# A nanobody against an ArsR-type protein

A glutamate on a strand of the target, surrounded by an arginine, a lysine and a tyrosine from the starting nanobody, marks this binding site. The target is an HTH arsR-type domain-containing protein from Candidatus Wildermuthbacteria.

Target: MLAQKELVRIQKSFRGDKDRLPLVFAALGDPTRLKIFRLLSEKKDLCVTDVAKVCGMSVAAASHQLRLLEFVELAHRERMGKMICYELRKDDPLVKKVMSIIQ

Starting nanobody: QVQLQESGGGLVQAGGSLRLSCAASAALSSIYRIGWYRQAPGKERAAAAAAYNDGSTRAADSVKGRFTISRDNAKNTVYLQMNSLKPEDTAVYYCAARLSGPTTKKYWGQGTQVTVSS

In silico complex, binder last:
Amino acid sequence: MLAQKELVRIQKSFRGDKDRLPLVFAALGDPTRLKIFRLLSEKKDLCVTDVAKVCGMSVAAASHQLRLLEFVELAHRERMGKMICYELRKDDPLVKKVMSIIQ
Amino acid sequence: QVQLQESGGGLVQAGGSLRLSCAASAALSSIYRIGWYRQAPGKERAAAAAAYNDGSTRAADSVKGRFTISRDNAKNTVYLQMNSLKPEDTAVYYCAARLSGPTTKKYWGQGTQVTVSS
């Protein structure tokens, strides 16, 4: 049984409840999207056509998956000429923690 | 943190060549991605070519085979060799860099004008 002082400290920690983790875990709870996240963590920014080729899916499907990663703020998109490319938001402390867990 | 200084823009006739330079205040080994963006009047700024710290490069389809990006680590300088220039290449060209590590922040140069006359 935890001491009262320790319980109060734990309670204060829980009351800091602005948390992106539920959205991140929902997004990465998909096997295909988790695979794409790992690919981006190991490589430089990749264009939608690169992801489609490596992951064996249509360009439309890859685009959809990557937009979901952008929507939850795990990835950042950039136009390269006519191509759309993505990379992880490596400056974000939450993204760095998720990368260290998932490898 | 990183300052970028472009040079080498100017006026050139179609079919001609220019070489843009971008001097960086940080060692190129600390820069994950450095490259050139361009913005023509009334258009969105878009990446034209980029070089990565592993030696790989990317280029927009419209400039492939005509533009070559290269690095000189001793001078902390990145070059864009632009050949077979077309009037459509007329734009302000900006050097931009992202550091290695946990950030996606881009650092921008002031831009240099390239004008290709027919």

That glutamate is Glu78; numbering runs sequentially along each chain, with no antibody scheme. All structures and binding effects here are computed rather than measured, and may be mistaken.

## The CDR loops around the target's strands

Q: What does Y32F do in CDR1?

A: The variant ranks worse than the start. Tyr32 only grazes target Glu87, yet with phenylalanine the binder cannot be placed reliably. The missing hydroxyl may matter beside that carboxylate.

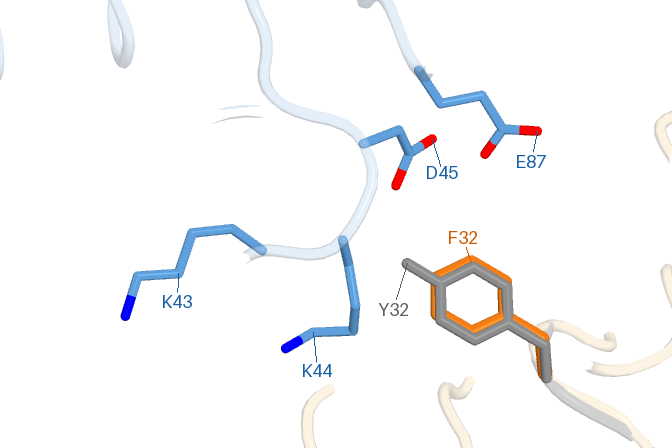
Y32F near target Lys44 and Glu87, with the old side chain gray, the new one orange and target residues blue. Throughout, dashed lines are the polar contacts of just the one model drawn; the discussion ignores those that don't recur across predictions.

Q: How does G101D fare in CDR3?

A: Predicted binding is reduced. Gly101 has no lasting target contact, and the variant's pose is uncertain. An acid may be unwelcome near target Asp91, or the loop may need glycine's flexibility.

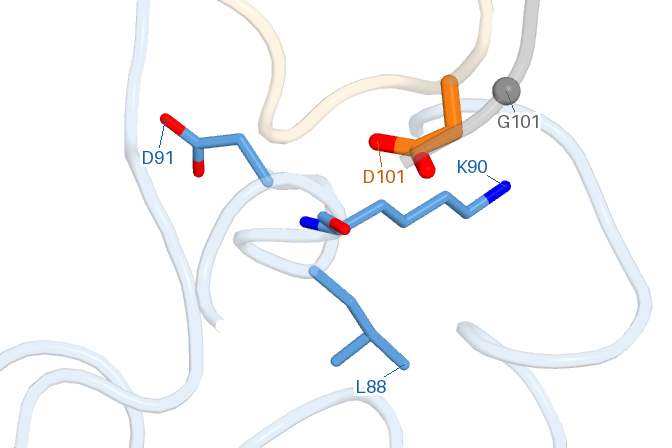
G101D beside target Leu88, Lys90 and Asp91.

Q: What about R58Y in CDR2?

A: It ranks worse, so the start remains the running best. Arg58 brushes target Asp45, Cys47, Met80 and Cys85; tyrosine yields no dependable pose. Positive charge plausibly suits Asp45.

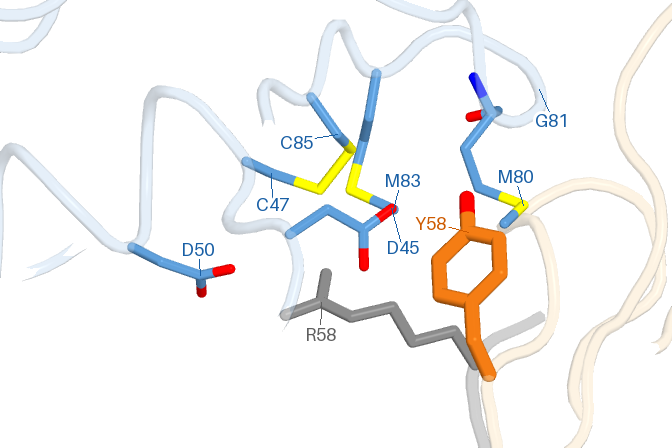
R58Y near target Asp45, Cys47, Met80 and Cys85.

Q: What follows from T103N in CDR3?

A: Predicted binding is improved, and the change is kept. Neither residue holds a steady target contact at this stage, but neighboring Pro102 now rests against target Pro93, suggesting an effect on loop shape.

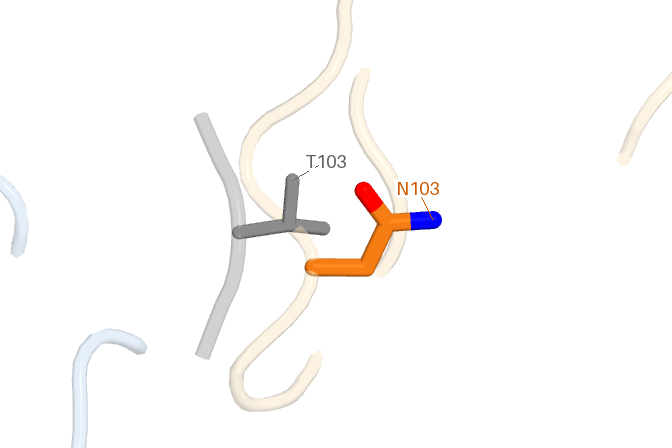
T103N, with no target residue close enough to draw.

Q: How does Y52N compare?

A: It ranks far worse. Tyr52 in CDR2 lies against target Lys44 and Glu87 and hydrogen-bonds to the latter. Asparagine leaves the complex ill-defined, probably because it lacks the ring's reach and surface.

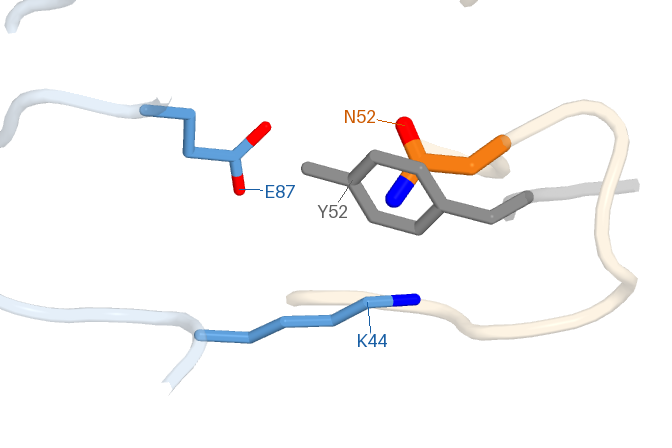
Y52N with target Lys44 and Glu87.

## CDR3 and the loop around target Asp91

Q: What happens with P102R?

A: Predicted binding is reduced. Proline sits against target Pro93, whereas arginine gives no trustworthy pose. The long, charged side chain may fit this turn poorly.

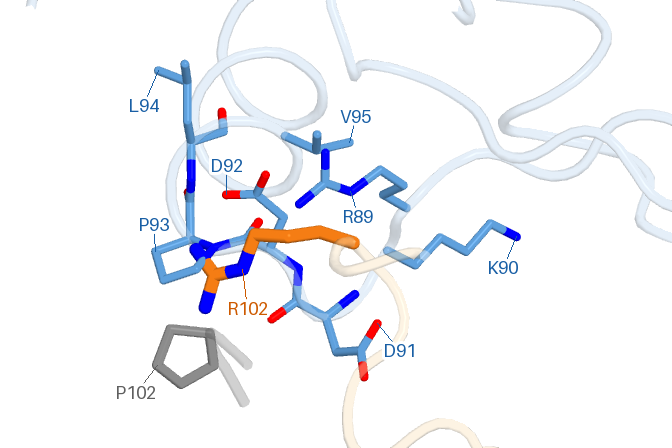
P102R near target Asp91, Asp92 and Pro93.

Q: What do S56Q and P102N do together?

A: The variant ranks far better and becomes the running best. Position 102 trades packing against target Pro93 for a hydrogen bond from its backbone to Asp91, while position 56 in CDR2 goes from hydrogen-bonding target Lys44 to skimming it.

Binder Tyr32 now packs against and hydrogen-bonds to target Glu87, and Tyr52 switches its hydrogen bond from Glu87 to target Asp45. Binder Arg58 loses its packing against Asp45 and Met80. Neither change can be credited alone.

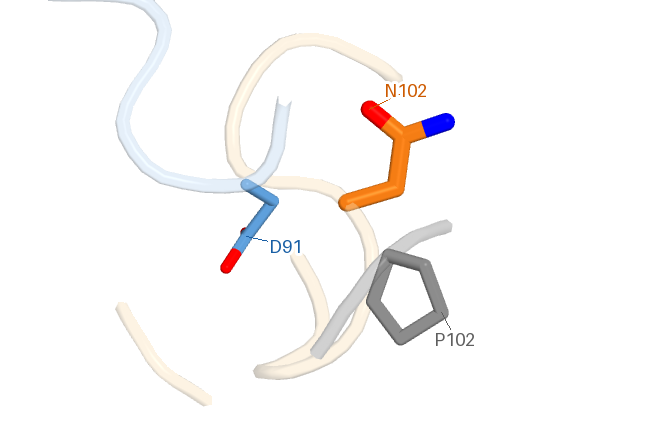
P102N with target Asp91.

Q: And R33S with T104Q?

A: This pair ranks far worse, with no reliable pose. It replaces Arg33, which forms a salt bridge to target Glu78, and Thr104, which lies against target His76 and Arg89. Losing the charge pair is a plausible cause, but either change could contribute.

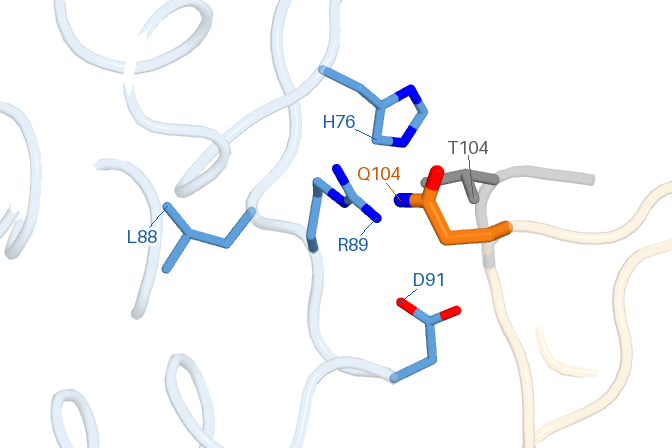
T104Q near target His76, Arg89 and Asp91.

Q: What does T104F do?

A: Predicted binding is improved, and phenylalanine is carried forward. It keeps threonine's contacts with target His76 and Arg89 and reaches Asp92 too. Binder Gly101 gains a backbone hydrogen bond to target Asp91, and Asn103 settles against target Arg89 and Lys90. The broad ring may help seat the whole loop.

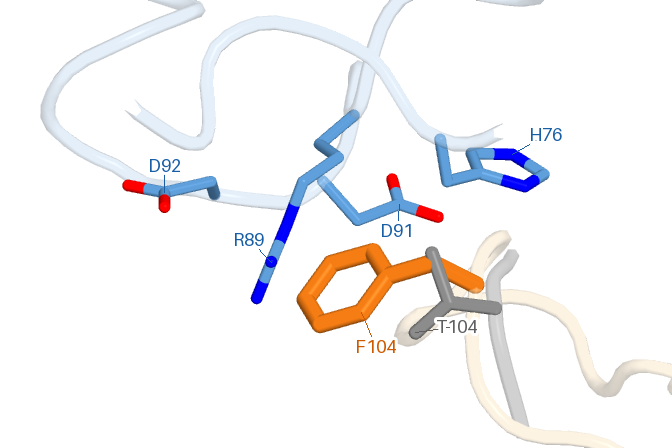
T104F with target His76, Arg89 and Asp92.

Q: How do L99Y and G101Y fare together?

A: Predicted binding is greatly reduced. Leu99 only brushes target Asp91, while the Gly101 backbone hydrogen-bonds to it. With tyrosines, no clear pose emerges; either ring could crowd the loop.

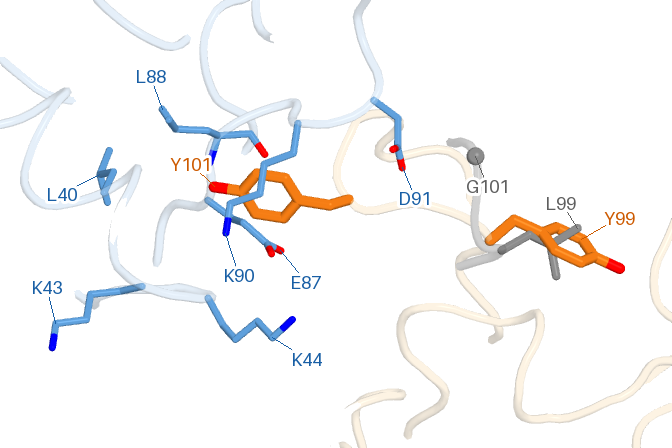
L99Y and G101Y near target Glu87, Lys90 and Asp91.

Q: What is the effect of N103S?

A: The variant ranks far worse. By now, Asn103 hydrogen-bonds through its backbone to target His76 and Asp91, and through its side chain to the target backbone at Leu88, Lys90 and Asp91. Serine merely grazes Asp91, and binder Tyr32 loses its hold on target Glu87. A short hydroxyl apparently cannot replace an amide that reaches further and offers separate donor and acceptor groups.

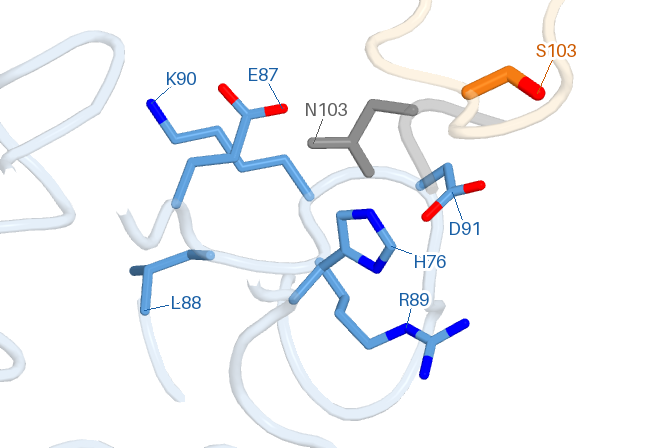
N103S with target His76, Leu88, Lys90 and Asp91.

## Around target Lys44, Asp45 and Glu87

Q: What about Y52W?

A: It ranks worse. Tyrosine lies against target Lys44 and hydrogen-bonds to Asp45; tryptophan packs against both but bonds to Glu87 instead. Framework Ala46 also loses contact with target Gly81, so the larger ring may shift the binder.

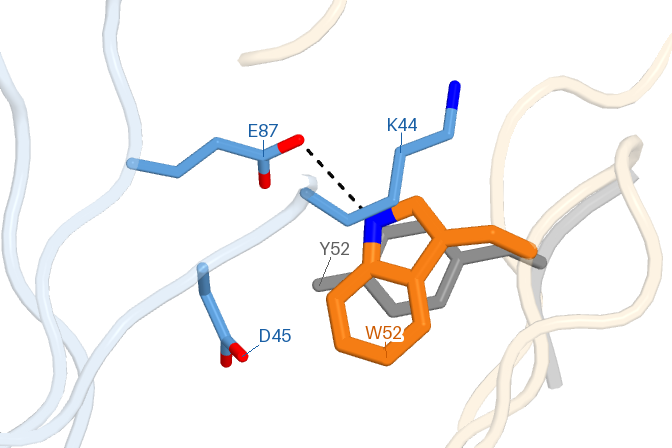
Y52W with target Lys44, Asp45 and Glu87.

Q: What comes of Y32R with D54S?

A: Predicted binding is sharply reduced, and the pose becomes uncertain. The changes remove both the tyrosine that holds target Glu87 and the aspartate that forms a salt bridge to target Lys44. Their effects cannot be separated.

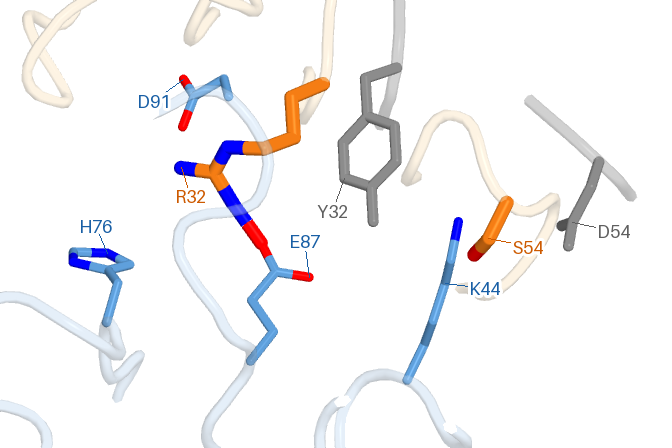
Y32R and D54S near target Lys44 and Glu87.

## CDR3 and the contacts along the strands

Q: How does G101A compare?

A: It ranks far worse. Glycine's backbone bond to target Asp91 gives way to faint contact with Glu87 and Lys90. Binder Tyr32 moves from target Glu87 to Lys44, and framework Glu44 loses its salt bridge to target Arg79, although binder Arg58 gains bonds to target Asp45 and Asp50. Every replacement tried here fares worse, suggesting that the turn needs glycine's small size or backbone freedom.

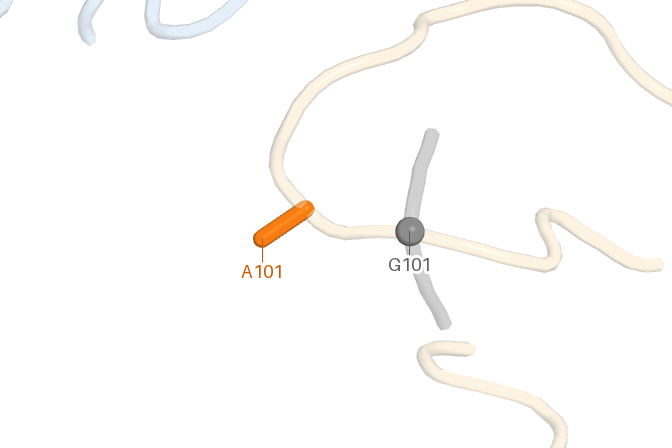
G101A, with no target residue near enough to show.

Q: What does S100K do?

A: This variant ranks better and becomes the running best. Serine grazes target Asp91 and lysine has no steady partner, so direct contacts do not explain the gain. Binder Tyr52 adds packing against target Asp45, and Arg58 bonds to that residue's backbone. Extra positive charge may suit the acidic surroundings.

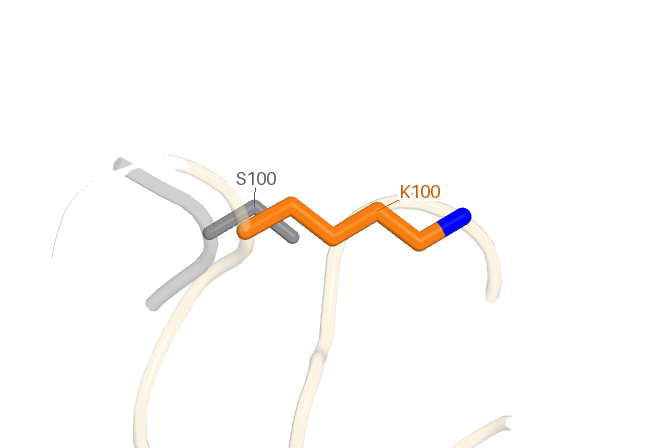
S100K, with no target residue within drawing range.

Q: What happens with R33K?

A: Predicted binding is reduced. Lysine keeps the salt bridge to target Glu78, but binder Arg58 loses its contacts with target Met80 and the Asp45 backbone, and binder Arg98 loses its bridge to Glu87. Arginine's broad, flat tip may position the interface in a way that charge alone does not.

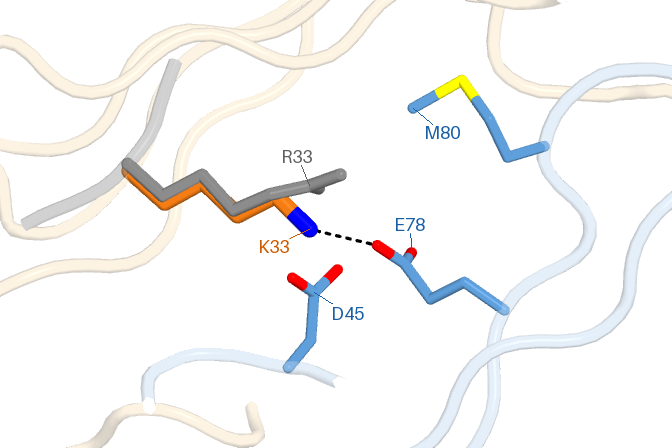
R33K with target Asp45, Glu78 and Met80.

Q: And R33N with R58W?

A: The pair ranks far worse and cannot be placed with confidence. Arg33 pairs with target Glu78, while Arg58 pairs with target Asp45 and lies against Met80. Neutral replacements cannot form these salt bridges, though each change's share is unknown.

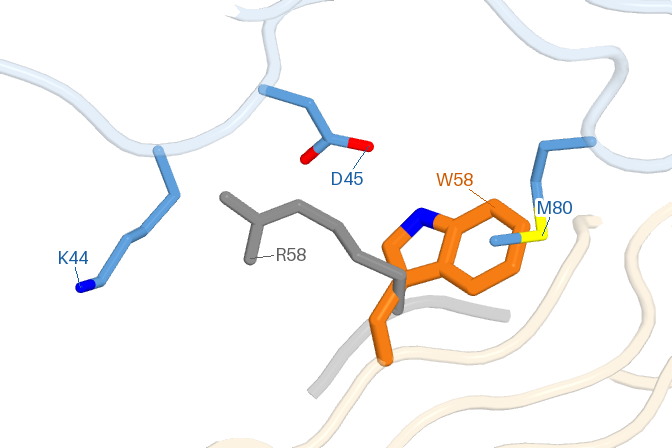
R58W near target Lys44, Asp45 and Met80.

Q: How does F104I fare?

A: Predicted binding is greatly reduced. Isoleucine still meets target His76 and Arg89 but misses Asp92. Binder Tyr52 and Arg58 also shed contacts around target Asp45 and Met80. The flat ring's reach seems to matter more than hydrophobicity alone.

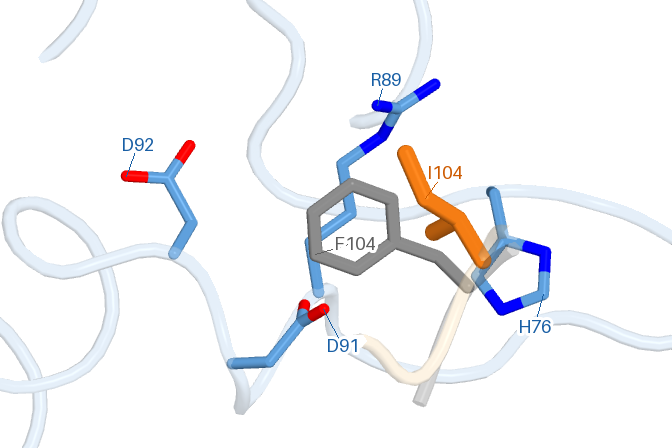
F104I with target His76, Arg89 and Asp92.

## The whole interface

The best design carries S56Q, S100K, P102N, T103N and T104F. It ranks far better than the start, with a confidently predicted interface.

Final sequence: QVQLQESGGGLVQAGGSLRLSCAASAALSSIYRIGWYRQAPGKERAAAAAAYNDGQTRAADSVKGRFTISRDNAKNTVYLQMNSLKPEDTAVYYCAARLKGNNFKKYWGQGTQVTVSS

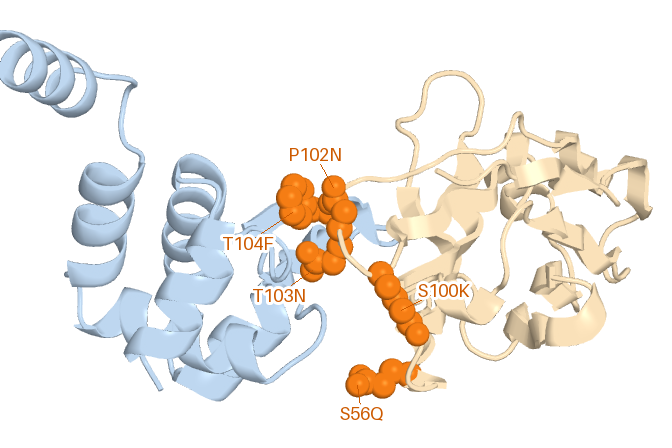
The final complex, with the target pale blue, the binder pale orange and changed side chains as orange spheres.

The predictions favor a binder that matches this site's charges: Arg33, Arg98 and Lys106 around target Glu78, Arg58 at target Asp45, and acidic Asp54 and Glu44 facing target Lys44 and Arg79, respectively. Binder Tyr32, Tyr37 and Tyr52 combine packing with hydrogen bonds to the target's acidic residues, while framework Ala47 pairs backbone to backbone with target Arg79 and Gly81.

In CDR3, they favor glycine at 101, asparagine at 103 to bond with the target's loop backbone, and an aromatic ring at 104 spanning target His76, Arg89 and Asp92. Binder Lys100 appears to help indirectly, and Gln56 and Asn102 are supported only as a pair.

They disfavor adding a side chain at binder position 101, shortening Asn103, or replacing Arg33 or Arg58. Even conservative changes such as Y32F, Y52W and R33K reduce predicted binding, so shape appears to count alongside chemical class.